The binding site on YaaA, an S4 domain-containing protein from Bacillota, posed a problem of mixed chemistry. Its strands carried aliphatic side chains that called for a nonpolar cover, yet among them lay charged and amide groups that would be costly to bury without hydrogen-bond partners. The binder facing this surface was a nanobody (VHH). Every structure and binding effect described here came from computation, and none from measurement.

Target sequence: MIVKIHTQYITLGQFLKLAGLISTGGQARKFIEDNKILVNGAAAQQRGKKIHPGDLVIVNKNEYTVTR

Starting nanobody: EVQLVESGGGLVQPGGSLRLSCAASGSTSNIIFKAWYRQAPGKGRELVAGISSGGNTYYADSVKGRFTISRDNAKNTLYLQMNSLRPEDTAVYYCAFIEWLPGSLPTEDYWGQGTLVTVSS

Computed backbone of the complex, before any changes:
Amino acid sequence: MIVKIHTQYITLGQFLKLAGLISTGGQARKFIEDNKILVNGAAAQQRGKKIHPGDLVIVNKNEYTVTR
Amino acid sequence: EVQLVESGGGLVQPGGSLRLSCAASGSTSNIIFKAWYRQAPGKGRELVAGISSGGNTYYADSVKGRFTISRDNAKNTLYLQMNSLRPEDTAVYYCAFIEWLPGSLPTEDYWGQGTLVTVSS
């Protein structure tokens, strides 16, 4: 799945909302606690984590490529 | 439950090539990301390249265009083709497999013991 962004980066919380995995930013912390999220193979545990174009985001078994 | 053994390291001149292999034993059906990391003397471990279960790849900027990650699912083996090697590629290279299981089940990240690559005249 491709997630297109128009900025230098977005936060993990913004990514989750943009990808349709949560409905509001307030849901981000619980979602991160309840699911496995990798950014380029590294566990991502904070909603403020920066995600850049070219990053590979994996949420459980679902894969997202971030592009500009 | 997964054991990883790297091979293919060695001494090579600048501009040369090596192909690293990572043989996995055990079940890899719950592995969501397979990767090569490296650690140079006195430095931290860094991601070199990765491949997801769906075949999406990631490369560090320092190796783009020179290194290619690939896999053979039938042989349960991960590869790293390293071309145009430079002295700064000298490091111990590690294979890593990252597991995910549904629910609250504990998961593991599996690591090999490493294989040394030395690029020197």

Numbering is sequential along each chain and follows no antibody scheme. At the start, the binder's CDR1 lay over target Leu38, Asn40, Gly41, Leu56 and Ile58, CDR2 hydrogen-bonded to target Glu63, and CDR3 gathered around target Lys36. Each trial edited the parent sequence, meaning the best nanobody up to that point.

## Trial 1: Pro106Asp

Binder Pro106, in CDR3, had no lasting contact with the target. Replacing it with aspartate was predicted to improve binding, and the edit was kept. Asp106 made no lasting contact either, but binder Trp100 reached target Leu38, and the backbone at binder positions 101 and 104 hydrogen-bonded to target Lys36. Removing the proline ring may have let the loop settle differently.

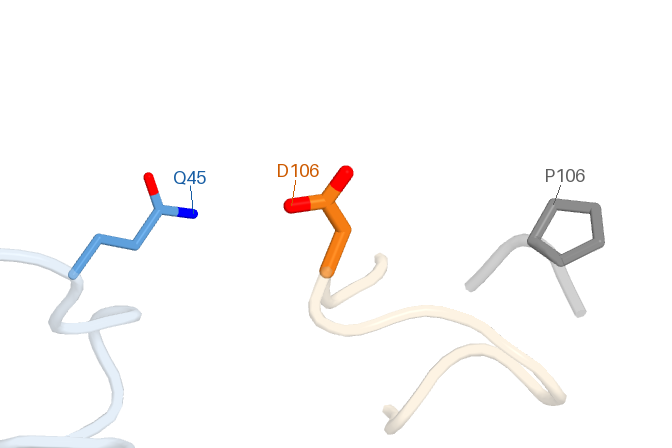
Pro106Asp near target Gln45, with the old binder overlaid on the new pose, the old side chain gray, the new one orange and target residues blue. Dashes in these pictures mark polar contacts in a single prediction; the text counts only contacts that most of the models share.

## Trial 2: Leu105Asn

The neighboring CDR3 residue, Leu105, rested against target Asn35 and Lys36. With asparagine there, computed binding went up, and the variant became the parent sequence. Asn105 stayed against Lys36 and hydrogen-bonded to the backbone of target Ile32, in a helix. That bond plausibly outweighed the loss of the backbone bonds gained in trial 1.

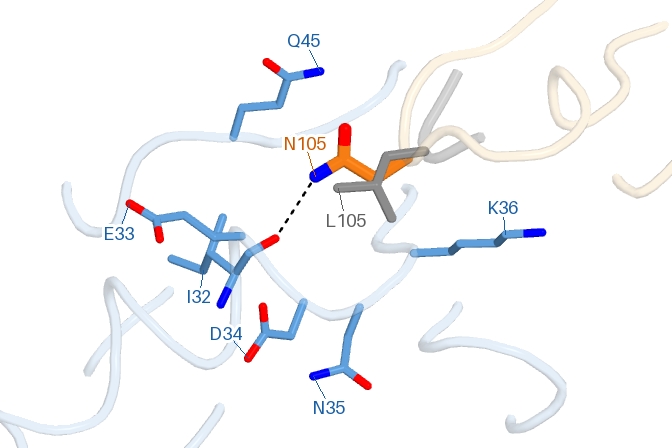
Leu105Asn with target Ile32 through Lys36, and Gln45.

## Trial 3: Thr107Gly

Thr107, also in CDR3, only grazed target Leu38 and Ala43. Glycine was predicted to be deleterious and was dropped. It held no contact of its own, while binder Tyr58 left target Gly54 and Asp55, and binder Trp100 left target Ile37. A more flexible loop may have altered how the whole nanobody sat.

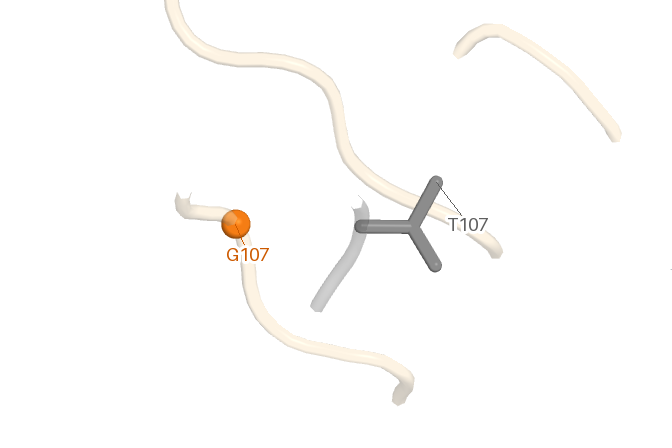
Thr107Gly, with the old binder overlaid on the new pose and no target residue near enough to draw.

## Trial 4: Thr107Pro

The same lightly engaged threonine was next changed to proline. Computed binding fell sharply, so Thr107 stayed. Pro107 leaned on target Lys36, but the pose shifted and the same Tyr58 and Trp100 contacts disappeared. Since both a flexible and a rigid residue fared worse, threonine probably supported a particular loop shape.

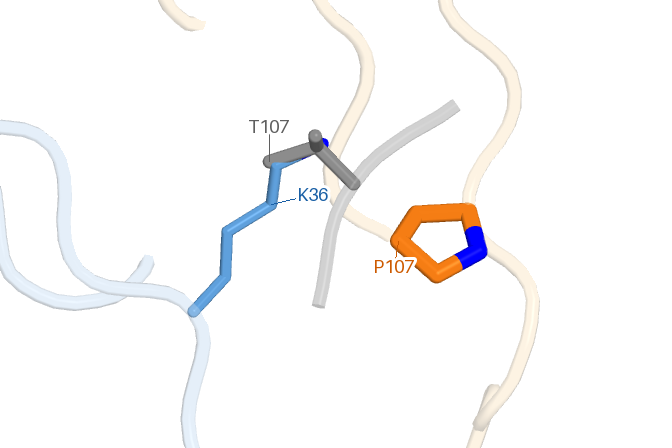
Thr107Pro with target Lys36, the old binder overlaid on the new pose.

## Trial 5: Asn30Ser, Ser52Gly and Leu101Ile

Ser52, in CDR2, hydrogen-bonded to target Glu63, whereas Asn30 in CDR1 and Leu101 in CDR3 had no persistent contacts. Together the edits were predicted to be beneficial, and all were carried forward. Ser30 and Ile101 remained unengaged, and Gly52 just skimmed target Leu56, Ile58 and Glu63. The backbone of binder Ser53 and Asn56, however, now bonded to Glu63. Glycine may have let CDR2 approach more closely, though no edit could be credited separately.

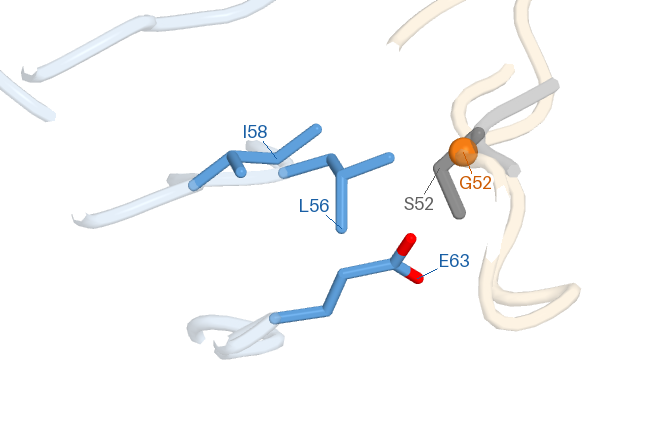
Ser52Gly with target Leu56, Ile58 and Glu63.

## Trial 6: Gly54Ser, Thr107Pro and Glu108Tyr

Binder Gly54, in CDR2, bonded through its backbone to target Glu63. In CDR3, Thr107 brushed target Leu38 and Ala43, and Glu108 had no steady partner. The combination was predicted to impair binding severely and was discarded. Ser54 kept the backbone bond, Pro107 and Tyr108 held no contacts, and binder Phe33 lost target Leu38. Given trial 4, proline was the likeliest cause.

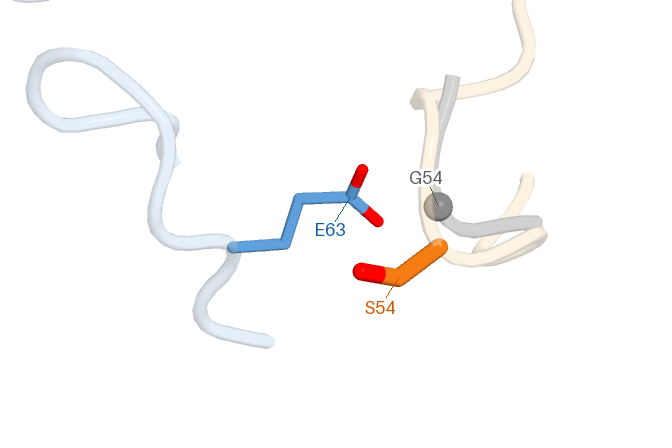
Gly54Ser with target Glu63.

## Trial 7: Tyr58Leu

The ring of binder Tyr58, in CDR2, lay across target Asn40, Gly54 and Asp55. Leucine lowered computed binding and was not retained. It kept Asn40 and reached target Leu56, but gave up Gly54 and Asp55. A broad ring apparently covered this flat, polar patch better than a short branched chain.

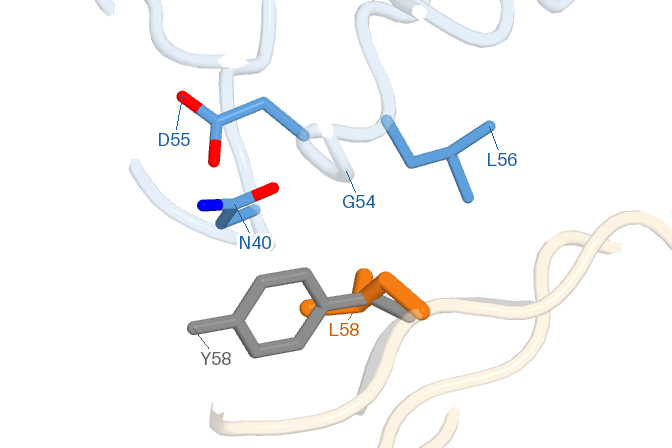
Tyr58Leu with target Asn40, Gly54, Asp55 and Leu56.

## Trial 8: Ile32Tyr

Binder Ile32, in CDR1, made a nonpolar contact with target Leu38. Tyrosine was predicted to be strongly deleterious, leaving the parent sequence unchanged. It made only glancing contact with target Leu38, Ile58 and Asn60. Binder Phe33 also lost Leu38, and Asn105 lost its bond to target Ile32. The ring was probably too large to nest where isoleucine had.

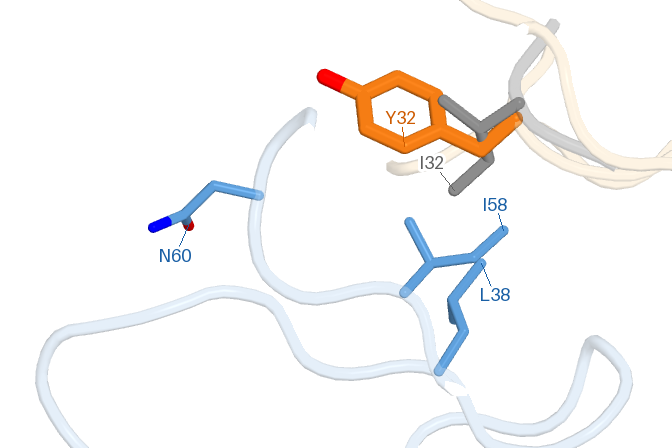
Ile32Tyr with target Leu38, Ile58 and Asn60.

## Trial 9: Gly54Arg, Trp100Phe and Asn105Leu

Binder Gly54 bonded to target Glu63, and Trp100 covered target Lys36, Ile37 and Leu38. Binder Asn105 bonded to the backbone of target Ile32 and Glu33 and had a backbone hydrogen bond with target Gln45. Computed binding rose, and all three edits entered the parent sequence.

Arg54 kept the backbone bond and also lay against Glu63, where its positive charge may have helped. Phe100 covered the same residues as tryptophan. Leu105 kept the Gln45 bond and traded the helix bonds for packing against target Glu33 and Lys36. Because the edits came together, this did not show that undoing trial 2 helped in itself.

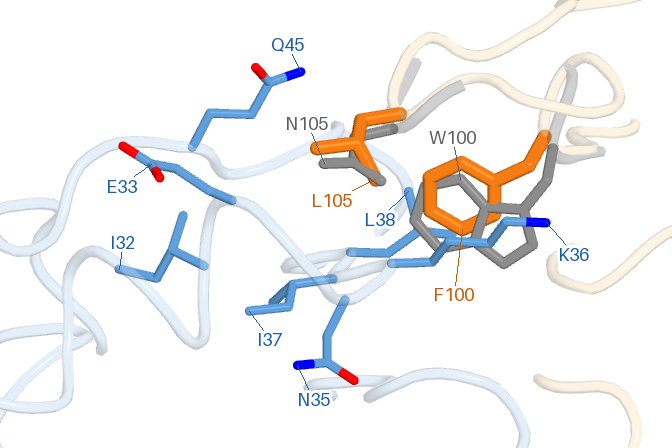
Asn105Leu and Trp100Phe with target residues including Glu33, Lys36, Ile37, Leu38 and Gln45.

## Trial 10: Ser104Gly

Ser104, in CDR3, scarcely reached target Lys36. Glycine was predicted to impair binding, so serine remained. The faint contact persisted, and binder Leu105 even gained target Asn35. The contacts did not explain this result, though added loop flexibility was a possible cause.

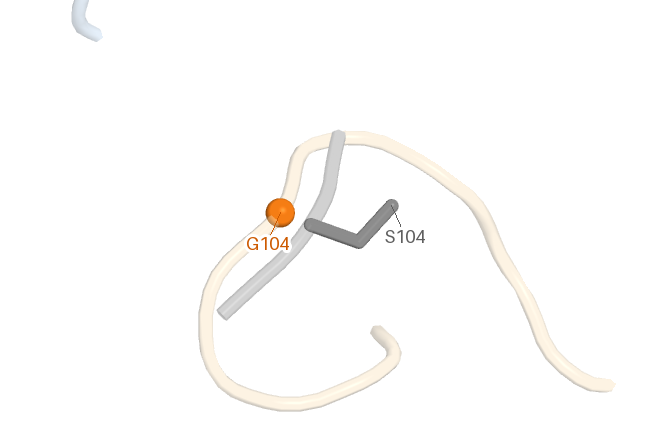
Ser104Gly, with no target residue near enough to draw.

## Trial 11: Arg54Gly, Phe100Trp and Asp106Pro

These edits restored starting residues. Binder Arg54 engaged target Glu63, Phe100 covered target Lys36, Ile37 and Leu38, and Asp106 by now hydrogen-bonded to target Gln45. Computed binding went down steeply, and the set was rejected. Gly54 kept only the backbone bond, and Pro106 lost Gln45. Trp100 left Ile37 and Leu38 for target Asn60 and Lys61, while binder Tyr58 slipped off target Gly54 and Asp55. Any of these losses could have contributed.

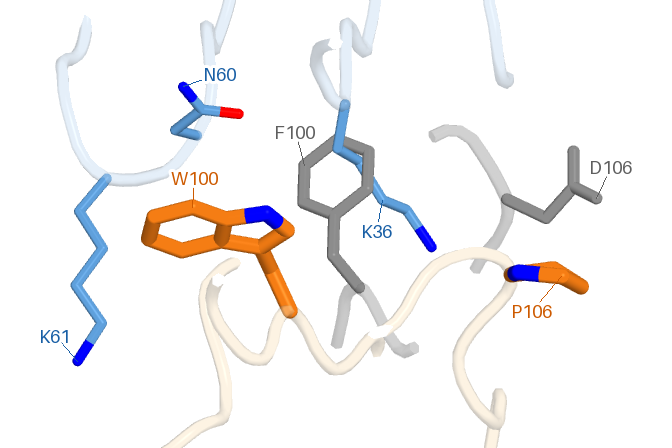
Phe100Trp and Asp106Pro with target Lys36, Asn60 and Lys61, the old binder overlaid on the new pose.

## Trial 12: Gly55Glu

Binder Gly55, in CDR2, was in marginal contact with target Glu63. Glutamate was predicted to be neutral and was not adopted. Its contact was equally marginal, suggesting that the new charge pointed into solvent, clear of the target's carboxylate.

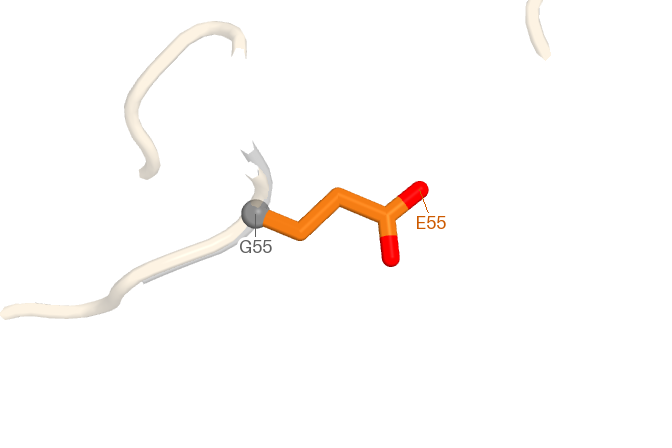
Gly55Glu, with no target residue near enough to draw.

## Trial 13: Phe100Trp

Here binder Phe100, lying on target Lys36, Ile37 and Leu38, was changed alone. Tryptophan was predicted to be highly deleterious and was set aside. As in trial 11, it kept Lys36 but turned toward target Asn60 and Lys61, and binder Leu105 lost target Glu33. Tryptophan had reached Ile37 and Leu38 in earlier parents, so the preference for the smaller ring may have depended on the surrounding residues.

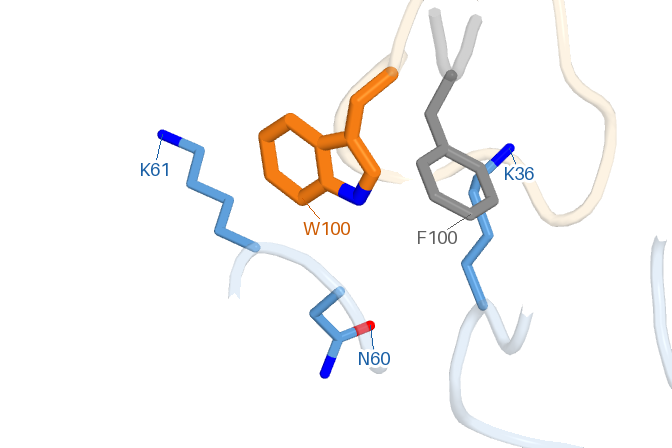
Phe100Trp with target Lys36, Asn60 and Lys61, the old binder overlaid on the new pose.

## Trial 14: Phe33Tyr, Ser53Asp and Tyr58Gln

Binder Phe33, in CDR1, covered target Asn40, Gly41, Leu56 and Ile58. Ser53 bonded through its backbone to target Glu63, and Tyr58 spanned target Asn40, Gly54 and Asp55. These edits were predicted to impair binding, and none was kept. Tyr33 preserved the packing and added a bond to the Asn40 backbone, Asp53 kept its bond, and Gln58 retained only Asn40. The reduced coverage echoed trial 7, though an acid near Glu63 could also have cost something.

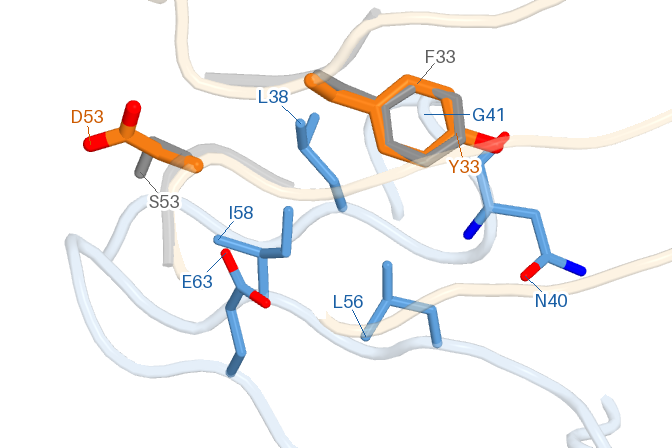
Phe33Tyr and Ser53Asp with target Leu38, Asn40, Gly41, Leu56, Ile58 and Glu63.

## Trial 15: Phe100Tyr

This edit added just a hydroxyl to the binder ring covering target Lys36, Ile37 and Leu38. Computed binding dropped by a wide margin, and Phe100 stayed. Like tryptophan, tyrosine abandoned Ile37 and Leu38 for target Asn60 and Lys61, and binder Tyr58 lost target Gly54 and Asp55. In this parent sequence, the spot seemed to have little room for extra bulk or a polar group.

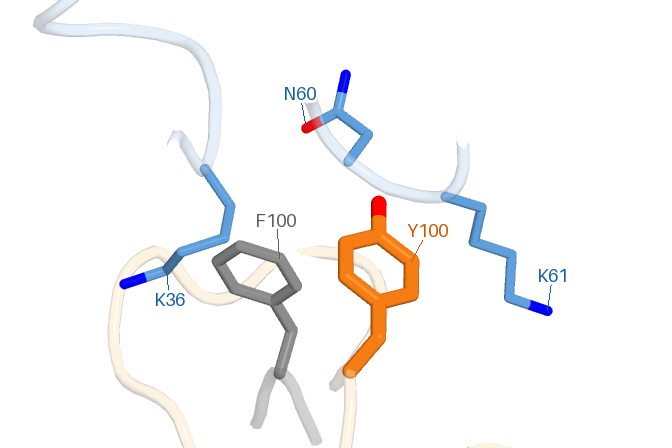
Phe100Tyr with target Lys36, Asn60 and Lys61, the old binder overlaid on the new pose.

## Trial 16: Gly52Ser, Tyr58His and Leu105Glu

Binder Gly52 skimmed target Leu56, Ile58 and Glu63, Tyr58 spanned target Asn40, Gly54 and Asp55, and Leu105 rested on target Glu33 and Lys36 while bonding to Gln45. The trio was predicted to be very deleterious and was abandoned. The variant could not be placed reliably on the target, so its contacts were unknown. Repulsion between Glu105 and target Glu33 was one conceivable cause, but no edit could be singled out.

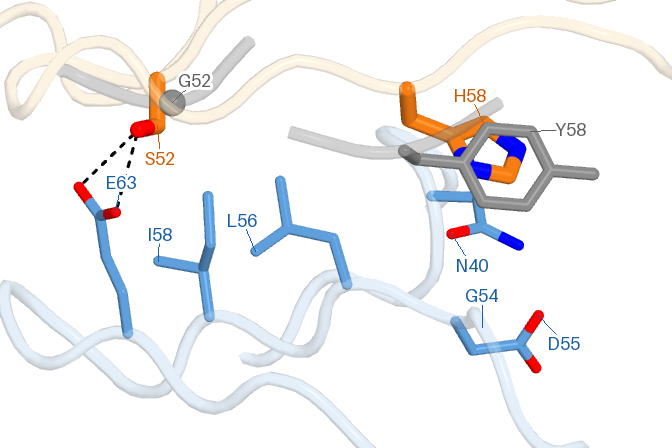
Tyr58His and Gly52Ser, in an uncertain pose, with target Asn40, Gly54, Asp55, Leu56, Ile58 and Glu63.

## Trial 17: Phe33Leu

Binder Phe33 bridged target Asn40, Gly41, Leu56 and Ile58. Leucine was predicted to impair binding greatly, so the ring was retained. Leu33 only brushed those residues, and binder Leu105 lost its bond to target Gln45. Nonpolar character alone was apparently insufficient without the reach and flat face of an aromatic ring.

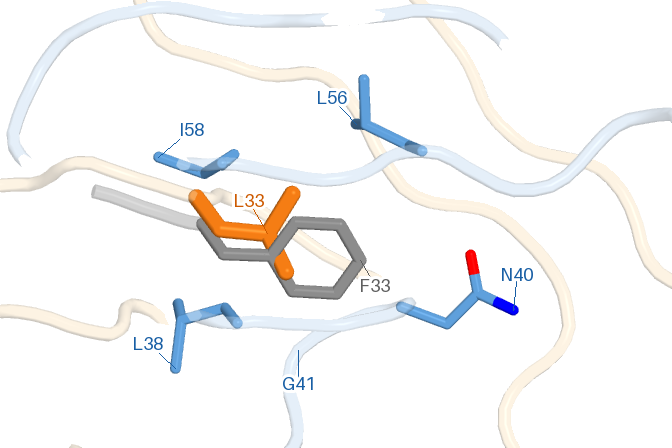
Phe33Leu with target Leu38, Asn40, Gly41, Leu56 and Ile58.

## Trial 18: Gly52Leu

Binder Gly52 sat just within reach of target Leu56, Ile58 and Glu63. With leucine, computed binding went far down, and glycine stayed. Leu52 packed against all of them, but binder Ile32 lost target Leu38, Phe33 lost target Leu56, and Ser53 exchanged its backbone bond to Glu63 for a side-chain one. The added bulk probably displaced neighbors whose contacts were worth more.

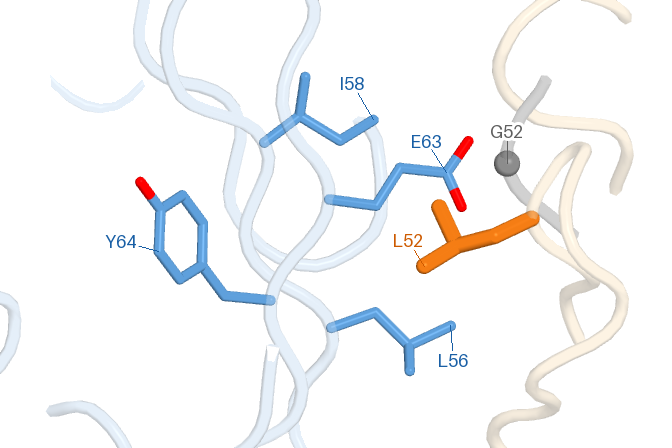
Gly52Leu with target Leu56, Ile58, Glu63 and Tyr64.

## The resulting design

The best design overall came from trial 9. It was predicted to bind far better than the start, with a confidently modelled interface, and carried Asn30Ser, Ser52Gly, Gly54Arg, Trp100Phe, Leu101Ile and Pro106Asp. Position 105 had returned to leucine.

Final nanobody: EVQLVESGGGLVQPGGSLRLSCAASGSTSSIIFKAWYRQAPGKGRELVAGIGSRGNTYYADSVKGRFTISRDNAKNTLYLQMNSLRPEDTAVYYCAFIEFIPGSLDTEDYWGQGTLVTVSS

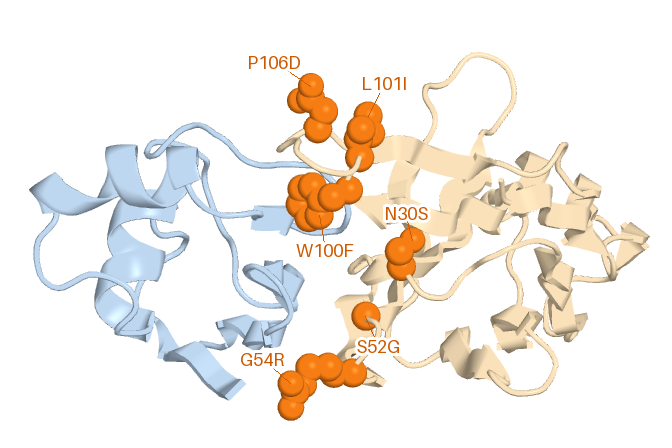
The final complex, with the target pale blue, the binder pale orange and side chains that differ from the start as orange spheres.

## What the predictions favored

The predictions favored closely fitted side chains over the target's strands. Binder position 100 did best with phenylalanine on target Lys36, Ile37 and Leu38, and position 32 with the compact isoleucine on Leu38. Aromatic rings were preferred at binder position 33, over target Asn40, Gly41, Leu56 and Ile58, and at position 58, where tyrosine spanned target Asn40, Gly54 and Asp55. Framework Leu47 also met Asn40 but was never varied.

Hydrogen bonds secured the edges. Target Glu63 was held by the backbone of binder Ser53, Arg54 and Asn56 and by the Asn56 side chain, with glycine at position 52 apparently leaving room. Target Gln45 was held by binder Asp106 and a backbone bond with Leu105. The separate value of Arg54, and the choice between leucine and asparagine at 105, remained open.

The predictions argued against bulk at binder positions 32 and 52, tryptophan or tyrosine at 100 in the final setting, and leucine in place of the rings at 33 and 58. They also disfavored glycine at 104 or 107 and proline at 106 or 107, where CDR3 residues with little direct contact probably helped shape the loop.